Substitutions in a minibinder against a bacterial PhoU domain-containing protein

Target sequence: MDPFPFPPDFDELVKTVHAMVDDSLNALVKQDAVLARSVCKADDRVDEINAATYERMQHVIREDPTTVDRAICMISVSRHLERIADQATNIAEDVVFMVEGEIIRHNP

Starting binder, 63 residues: RIRRRILKKALKVLKDSIEETKFALEKAKKSDDGDLYEYISKALEFDEERLSWIEERLKEEEQ

Structure prediction before any mutation:
Amino acid sequence: MDPFPFPPDFDELVKTVHAMVDDSLNALVKQDAVLARSVCKADDRVDEINAATYERMQHVIREDPTTVDRAICMISVSRHLERIADQATNIAEDVVFMVEGEIIRHNP
Amino acid sequence: RIRRRILKKALKVLKDSIEETKFALEKAKKSDDGDLYEYISKALEFDEERLSWIEERLKEEEQ
Repeated sequence: MDPFPFPPDFDELVKTVHAMVDDSLNALVKQDAVLARSVCKADDRVDEINAATYERMQHVIREDPTTVDRAICMISVSRHLERIADQATNIAEDVVFMVEGEIIRHNP
Repeated sequence: RIRRRILKKALKVLKDSIEETKFALEKAKKSDDGDLYEYISKALEFDEERLSWIEERLKEEEQ
């Protein structure tokens, strides 16, 4: 089986998801609702890359069916990363609610 | 209390990520794809470092 190169979008996917996790945690520590909101916006890019990965892997399999196991593994990892990004977004939303809810309760 | 609750959510996210990544790592190992295996291993290492960070923060919050 000839190896095929990792698509650049896959590397960007990993980096983006890891940044979203880091940013959600930093937003929690710093109580930074602006940073937390940026995590929610980053999720759109993750969704774009995940969709592109499915399409690219379908193309790769059609051109060389012996790549099917590697392509399926890459799709599976992409889907796992997308789920983590969704959960990081949920954490970021909780941070926003914590910061803005605390302001409302203490500063009428 | 809200900080502890959010940290526990983050802990669950990373634990779920690690389990799913380990599953993908086993698939890469079975397909004898060393490049994919190495790539997934680096992603797993990142997740494990963040998990450790969250666990330390939780201990600080709970005493």

The binder's two helices lie across a largely helical site that combines hydrophobic residues, such as target Leu28, Val77, Ile84 and Ile91, with charged ones, such as Asp22 and Asp94. Every structure and outcome here is computed, and none comes from an experiment. Each candidate modifies the incumbent, the best design so far, and is compared with it. Substitutions are always in the binder.

1. Asp47, in the second helix, has no steady partner on the target. What does Asp47→Lys do? Prediction: It is expected to hurt. No reliable pose emerges, so the contacts cannot explain the cost of this charge reversal.

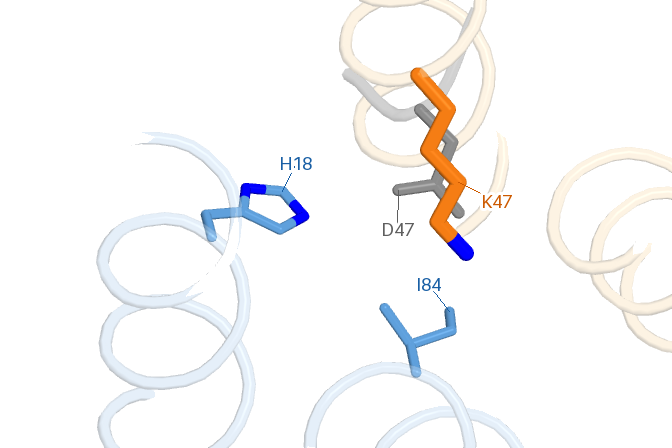
Asp47→Lys near target His18 and Ile84, with the old side chain gray, the new one orange and target residues blue. Throughout, dashed lines are the polar contacts of just the one model drawn; the text counts only contacts that most of the models share.

2. Arg3, early in the first helix, rests on target Met98. How does Arg3→Trp fare? Prediction: The modelled interface deteriorates and its placement becomes uncertain. A rigid, bulky ring may fit here less readily than a flexible chain.

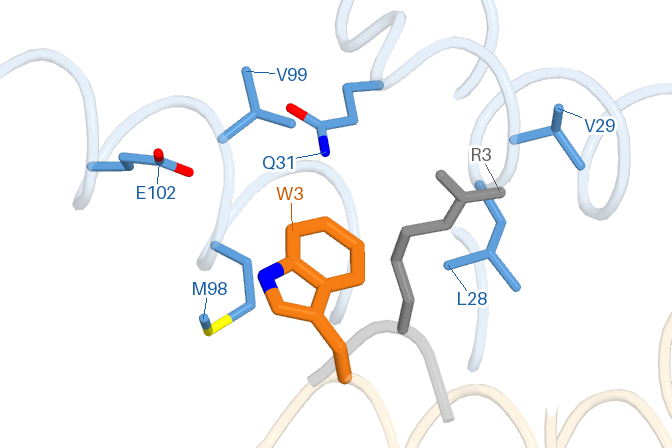
Arg3→Trp near target Leu28, Val29 and Met98.

3. Asp16 has no steady contact, Ile40 touches target Val77, and Arg50 forms a salt bridge with target Asp22. What follows from Asp16→Gln + Ile40→Leu + Arg50→Ser? Prediction: A loss, with no dependable pose. Serine cannot keep the salt bridge, a possible but unisolated cause.

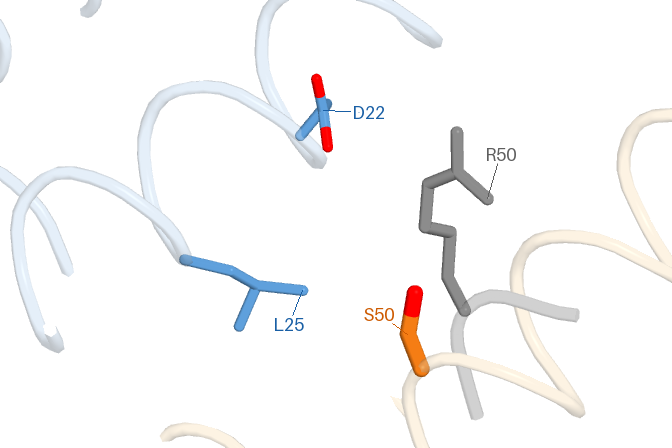
Arg50→Ser beside target Asp22 and Leu25.

4. On the target, Arg3 touches Met98, Glu20 pairs with His80 and Arg83, and Leu36 meets Phe6, Cys73 and Met74. What about Arg3→Leu + Glu20→Arg + Leu36→Asn? Prediction: The set is expected to hurt, leaving the pose unresolved. Arg20 might repel target Arg83, though any of the three could be responsible.

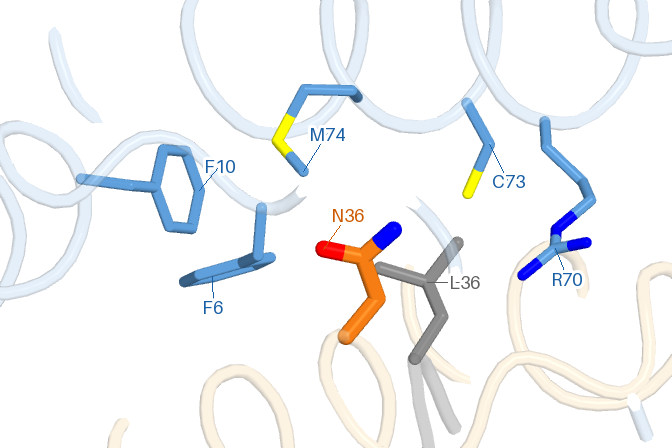
Leu36→Asn among target Phe6, Cys73 and Met74.

5. Arg3 contacts target Met98, Phe46 contacts target His18, and Asp47 is unpaired. Does Arg3→Lys + Phe46→Met + Asp47→Glu matter? Prediction: Little changes, and the incumbent stays. Lys3 touches target Leu28, Met46 keeps the histidine contact, and Glu47 hydrogen-bonds to target His80. Preserving each residue's charge or hydrophobicity may explain the tolerance.

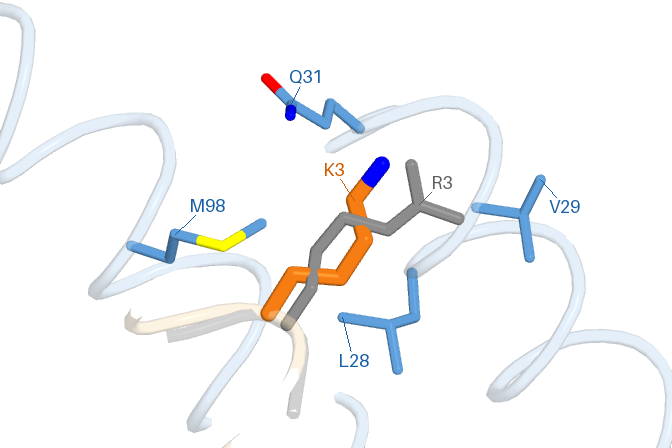
Arg3→Lys near target Leu28 and Met98.

6. Ser17, midway along the first helix, lies against target Ile84. What does Ser17→Met bring? Prediction: Essentially a tie, so serine remains. Methionine touches the same isoleucine and finds no additional partner.

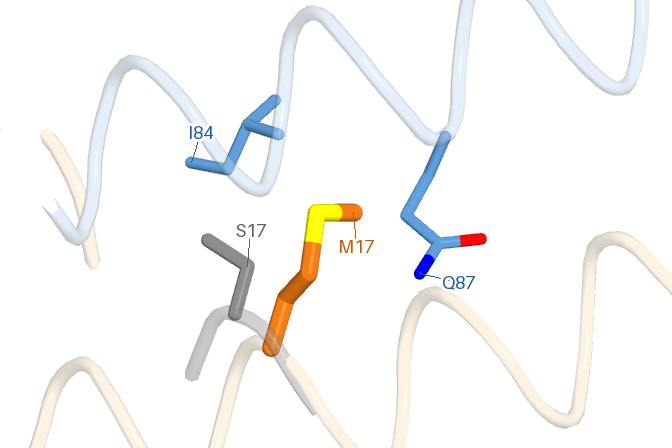
Ser17→Met beside target Ile84 and Gln87.

7. On the target, Val13 touches Gln87 and Ile91, Glu20 engages His80 and Arg83, and Leu36 meets Phe6, Cys73 and Met74. How does Val13→Leu + Glu20→Phe + Leu36→Arg compare? Prediction: The modelled interface improves in a shifted pose, and all three are carried forward. Leu13 adds target Val21, Ile84 and Ala88; Phe20 nestles among target Val14, Val77, His80, Leu81 and Ile84; Arg36 forms a salt bridge with target Asp11. Fuller hydrophobic burial and the new charge pair plausibly outweigh the lost salt bridges to target Arg83 and Arg70.

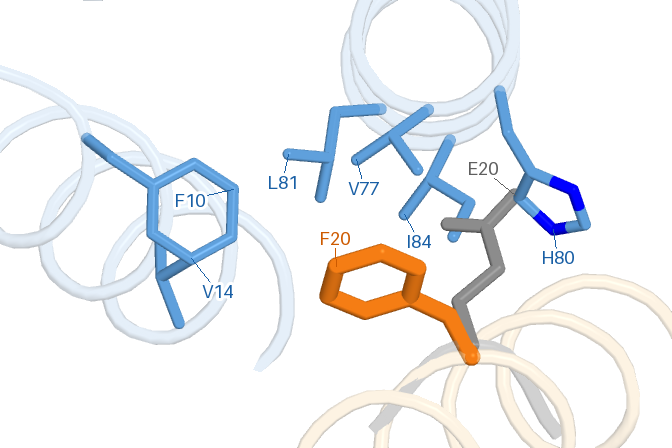
Glu20→Phe among target Val14, Val77, His80, Leu81 and Ile84.

8. Lys9 now engages target Asn90, Ile91 and Asp94, Leu14 touches target Leu25, and Phe20 occupies the hydrophobic patch around target Leu81. What comes of Lys9→Leu + Leu14→His + Phe20→Ile? Prediction: A large loss, without a trustworthy pose. Removing a salt bridge, making a hydrophobic contact more polar and shrinking the ring could each contribute.

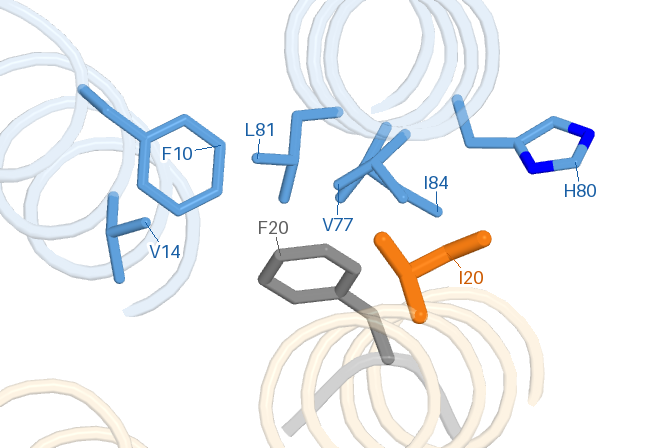
Phe20→Ile among target Val14, Val77, Leu81 and Ile84.

9. Ser17 and Asp47 only graze the target near His18 and Val21, while Arg50 engages target Asp22, Leu25 and Asn26. What is the effect of Ser17→Val + Asp47→Ala + Arg50→Gln? Prediction: The modelled interface deteriorates sharply, and no clear pose remains. Glutamine lacks the charge to pair with Asp22, one possible cause among three.

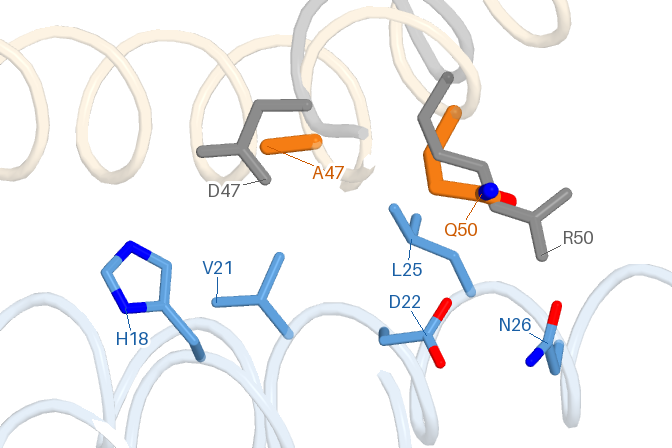
Arg50→Gln and Asp47→Ala near target His18, Asp22 and Asn26.

10. Ser31, at the end of the first helix, makes no lasting target contact. What happens with Ser31→Leu? Prediction: It is expected to hurt. The pose shifts, binder Phe23 leaves target Val77, and the leucine finds no steady partner, so its hydrophobic surface seems to go unused.

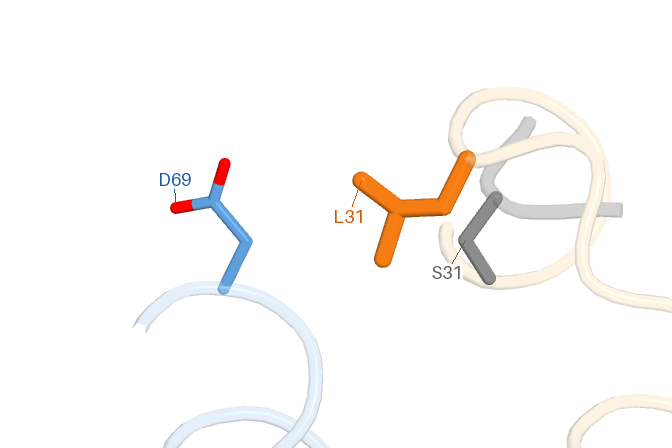
Ser31→Leu near target Asp69.

11. Lys27, one turn earlier, also lacks a steady partner. What happens with Lys27→Met? Prediction: A large gain makes this the incumbent. Met27 settles against target Phe6 and Val77, and binder Tyr39 gains a hydrogen bond to target Asp11. An uncharged, flexible chain probably suits these nonpolar neighbours better than lysine.

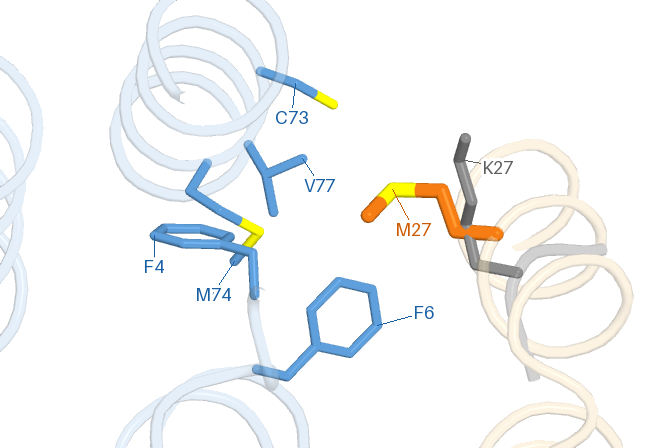
Lys27→Met near target Phe4, Phe6 and Val77.

12. Ile2 and Leu7 in the first helix and Ile54 in the second currently have no steady target contacts. How does Ile2→Met + Leu7→Tyr + Ile54→Met perform? Prediction: The set is expected to hurt badly. Tyr7 only brushes target Leu28, and neither methionine engages. Farther away, Arg36 loses target Phe10 and Tyr39 loses target Asp11, suggesting a subtly disturbed fit.

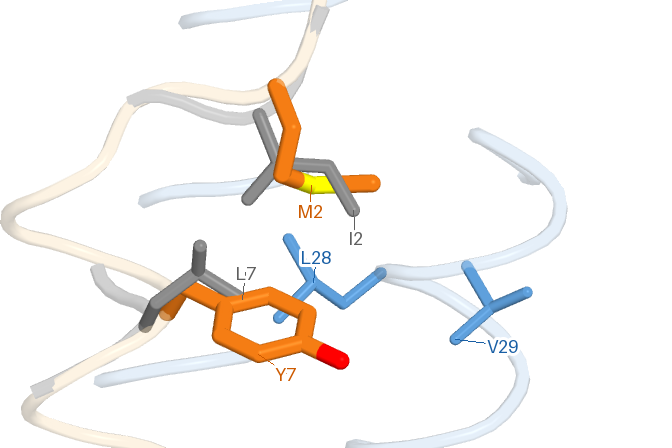
Ile2→Met and Leu7→Tyr near target Leu28 and Val29.

13. With Leu7 still unengaged in the incumbent, what does Leu7→Tyr do alone? Prediction: A loss, though smaller than with the two methionines. Tyr7 lies against target Leu28 and binder Ile6 gains target Met98, so the contacts do not account for the decline.

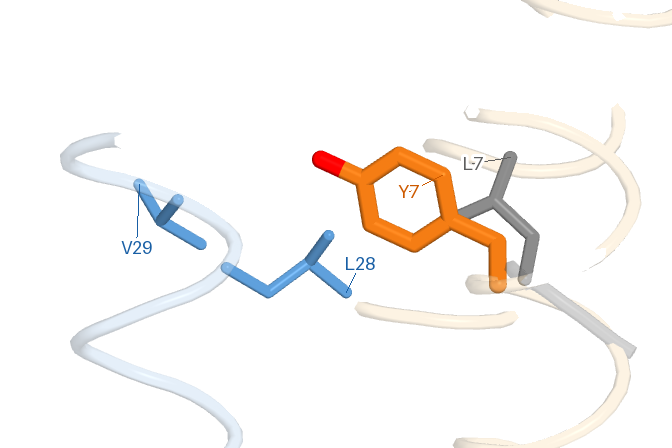
Leu7→Tyr beside target Leu28 and Val29.

14. Lys12 skims target Gln87, Ser31 skims target Phe6, Ile40 has no steady partner, and Ala43 contacts target His18. What results from Lys12→Ala + Ser31→Leu + Ile40→Phe + Ala43→Arg? Prediction: The modelled interface improves, and all four are retained. Leu31 meets target Pro3, Phe4 and Phe6, Phe40 covers target Phe10 and Val14, and Arg43 adds a salt bridge to target Asp22; Ala12 remains marginal. Credit cannot be divided, but Leu31, unfavorable earlier, now has partners, perhaps because its surroundings have changed.

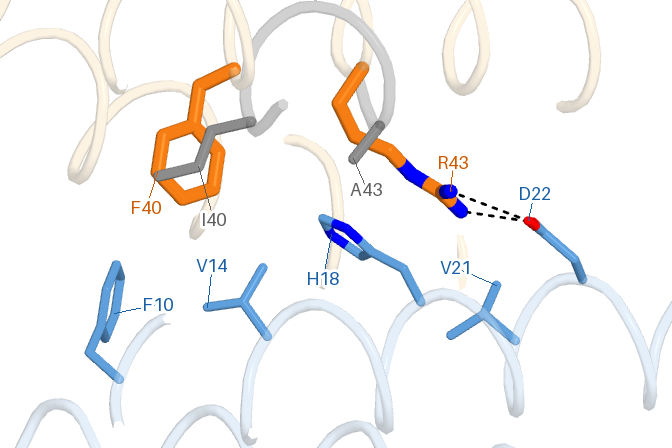
Ala43→Arg and Ile40→Phe near target Phe10, Val14, His18 and Asp22.

15. Ile6 contacts target Leu28, Asp94, Val95 and Met98, Ala24 grazes target Phe6, and Arg36 and Arg50 pair with target Asp11 and Asp22. What about Ile6→Phe + Ala24→Asp + Arg36→Leu + Arg50→Asn? Prediction: The modelled interface deteriorates greatly. Asp24 hydrogen-bonds to target His80, but both salt bridges vanish, and in the shifted pose Leu13 loses target Ile84 and Phe20 loses target Val77. These losses together probably outweigh the new bond.

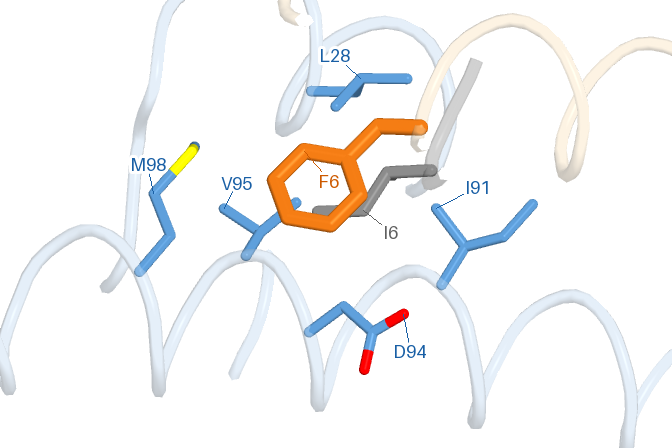
Ile6→Phe among target Leu28, Asp94, Val95 and Met98.

16. Ile6 and, more lightly, Ala10 touch the target around Leu28; Phe23 contacts target Val77, and Arg43 pairs with target Asp22. How does Ile6→Met + Ala10→Gln + Phe23→Leu + Arg43→Lys fare? Prediction: The result is a loss. Lys43 keeps the salt bridge, but Leu23 disengages and polar Gln10 presses against target Leu25 and Leu28. Crowding there might explain why binder Leu14 and Trp53 lose their contacts.

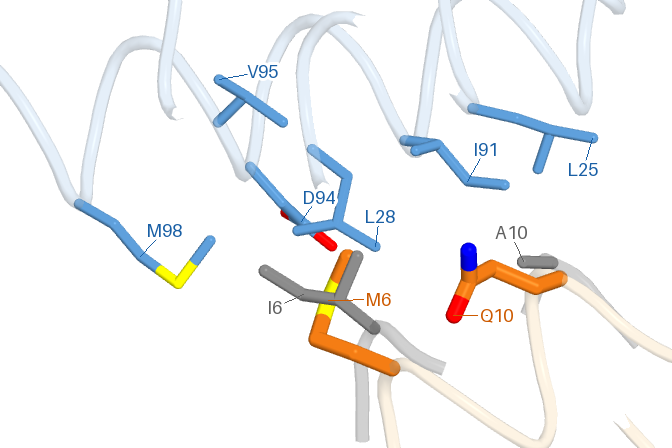
Ile6→Met and Ala10→Gln near target Leu25, Leu28 and Ile91.

17. Ile6 still touches target Leu28, Asp94, Val95 and Met98. What does Ile6→Thr change? Prediction: The outcome is about level, and isoleucine stays. Threonine keeps Leu28 and hydrogen-bonds to Asp94, which may offset losing Val95 and Met98.

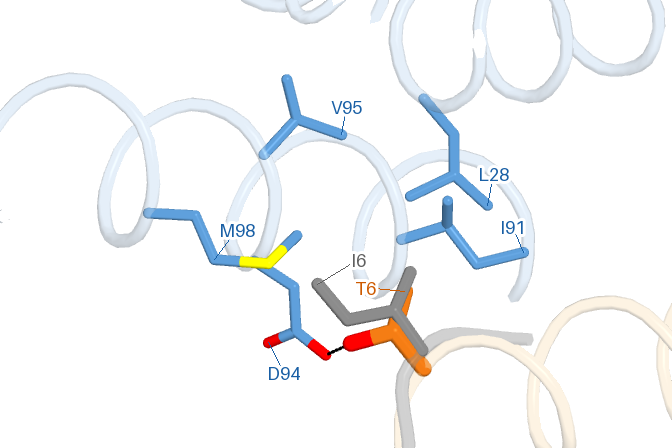
Ile6→Thr among target Leu28, Asp94, Val95 and Met98.

The best design is candidate 14, which also carries the substitutions of candidates 7 and 11. It has a confidently modelled interface and a large predicted gain over the start.

Final binder: RIRRRILKKALALLKDSIEFTKFALEMAKKLDDGDRYEYFSKRLEFDEERLSWIEERLKEEEQ

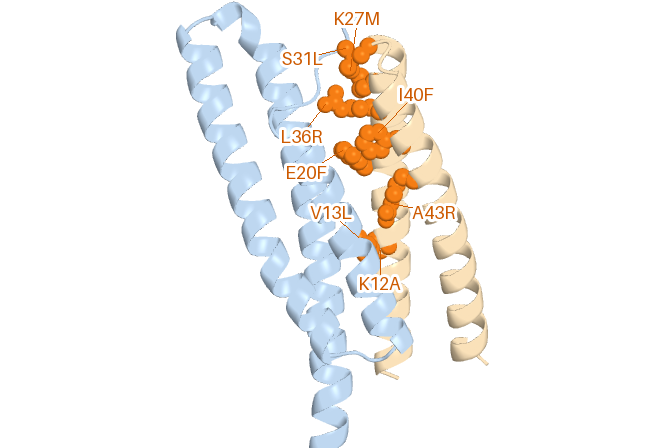
The final complex, with the target pale blue, the binder pale orange and side chains that differ from the start shown as orange spheres.

The predictions favor a hydrophobic stripe along the binder's first helix: Leu13 against target Val21, Ile84 and Ile91, aromatic Phe20 by target Val77 and Leu81, and Met27 and Leu31 on the target's N-terminal loop around Phe6. Phe40 extends this cover to target Phe10 and Val14. Of these, only Met27 shows a predicted gain on its own.

They also favor positive side chains facing the target's aspartates: Lys9 at Asp94, Arg36 at Asp11, and Arg43 and Arg50 at Asp22. Binder position 6 accepts isoleucine or threonine, and position 17 accepted methionine in the starting pose.

The models argue against tryptophan at binder position 3, tyrosine at 7, lysine at 47, and hydrophobic additions that find no partner. Sets that remove Arg50 or shrink Phe20 also bring predicted losses, although neither change is tested alone.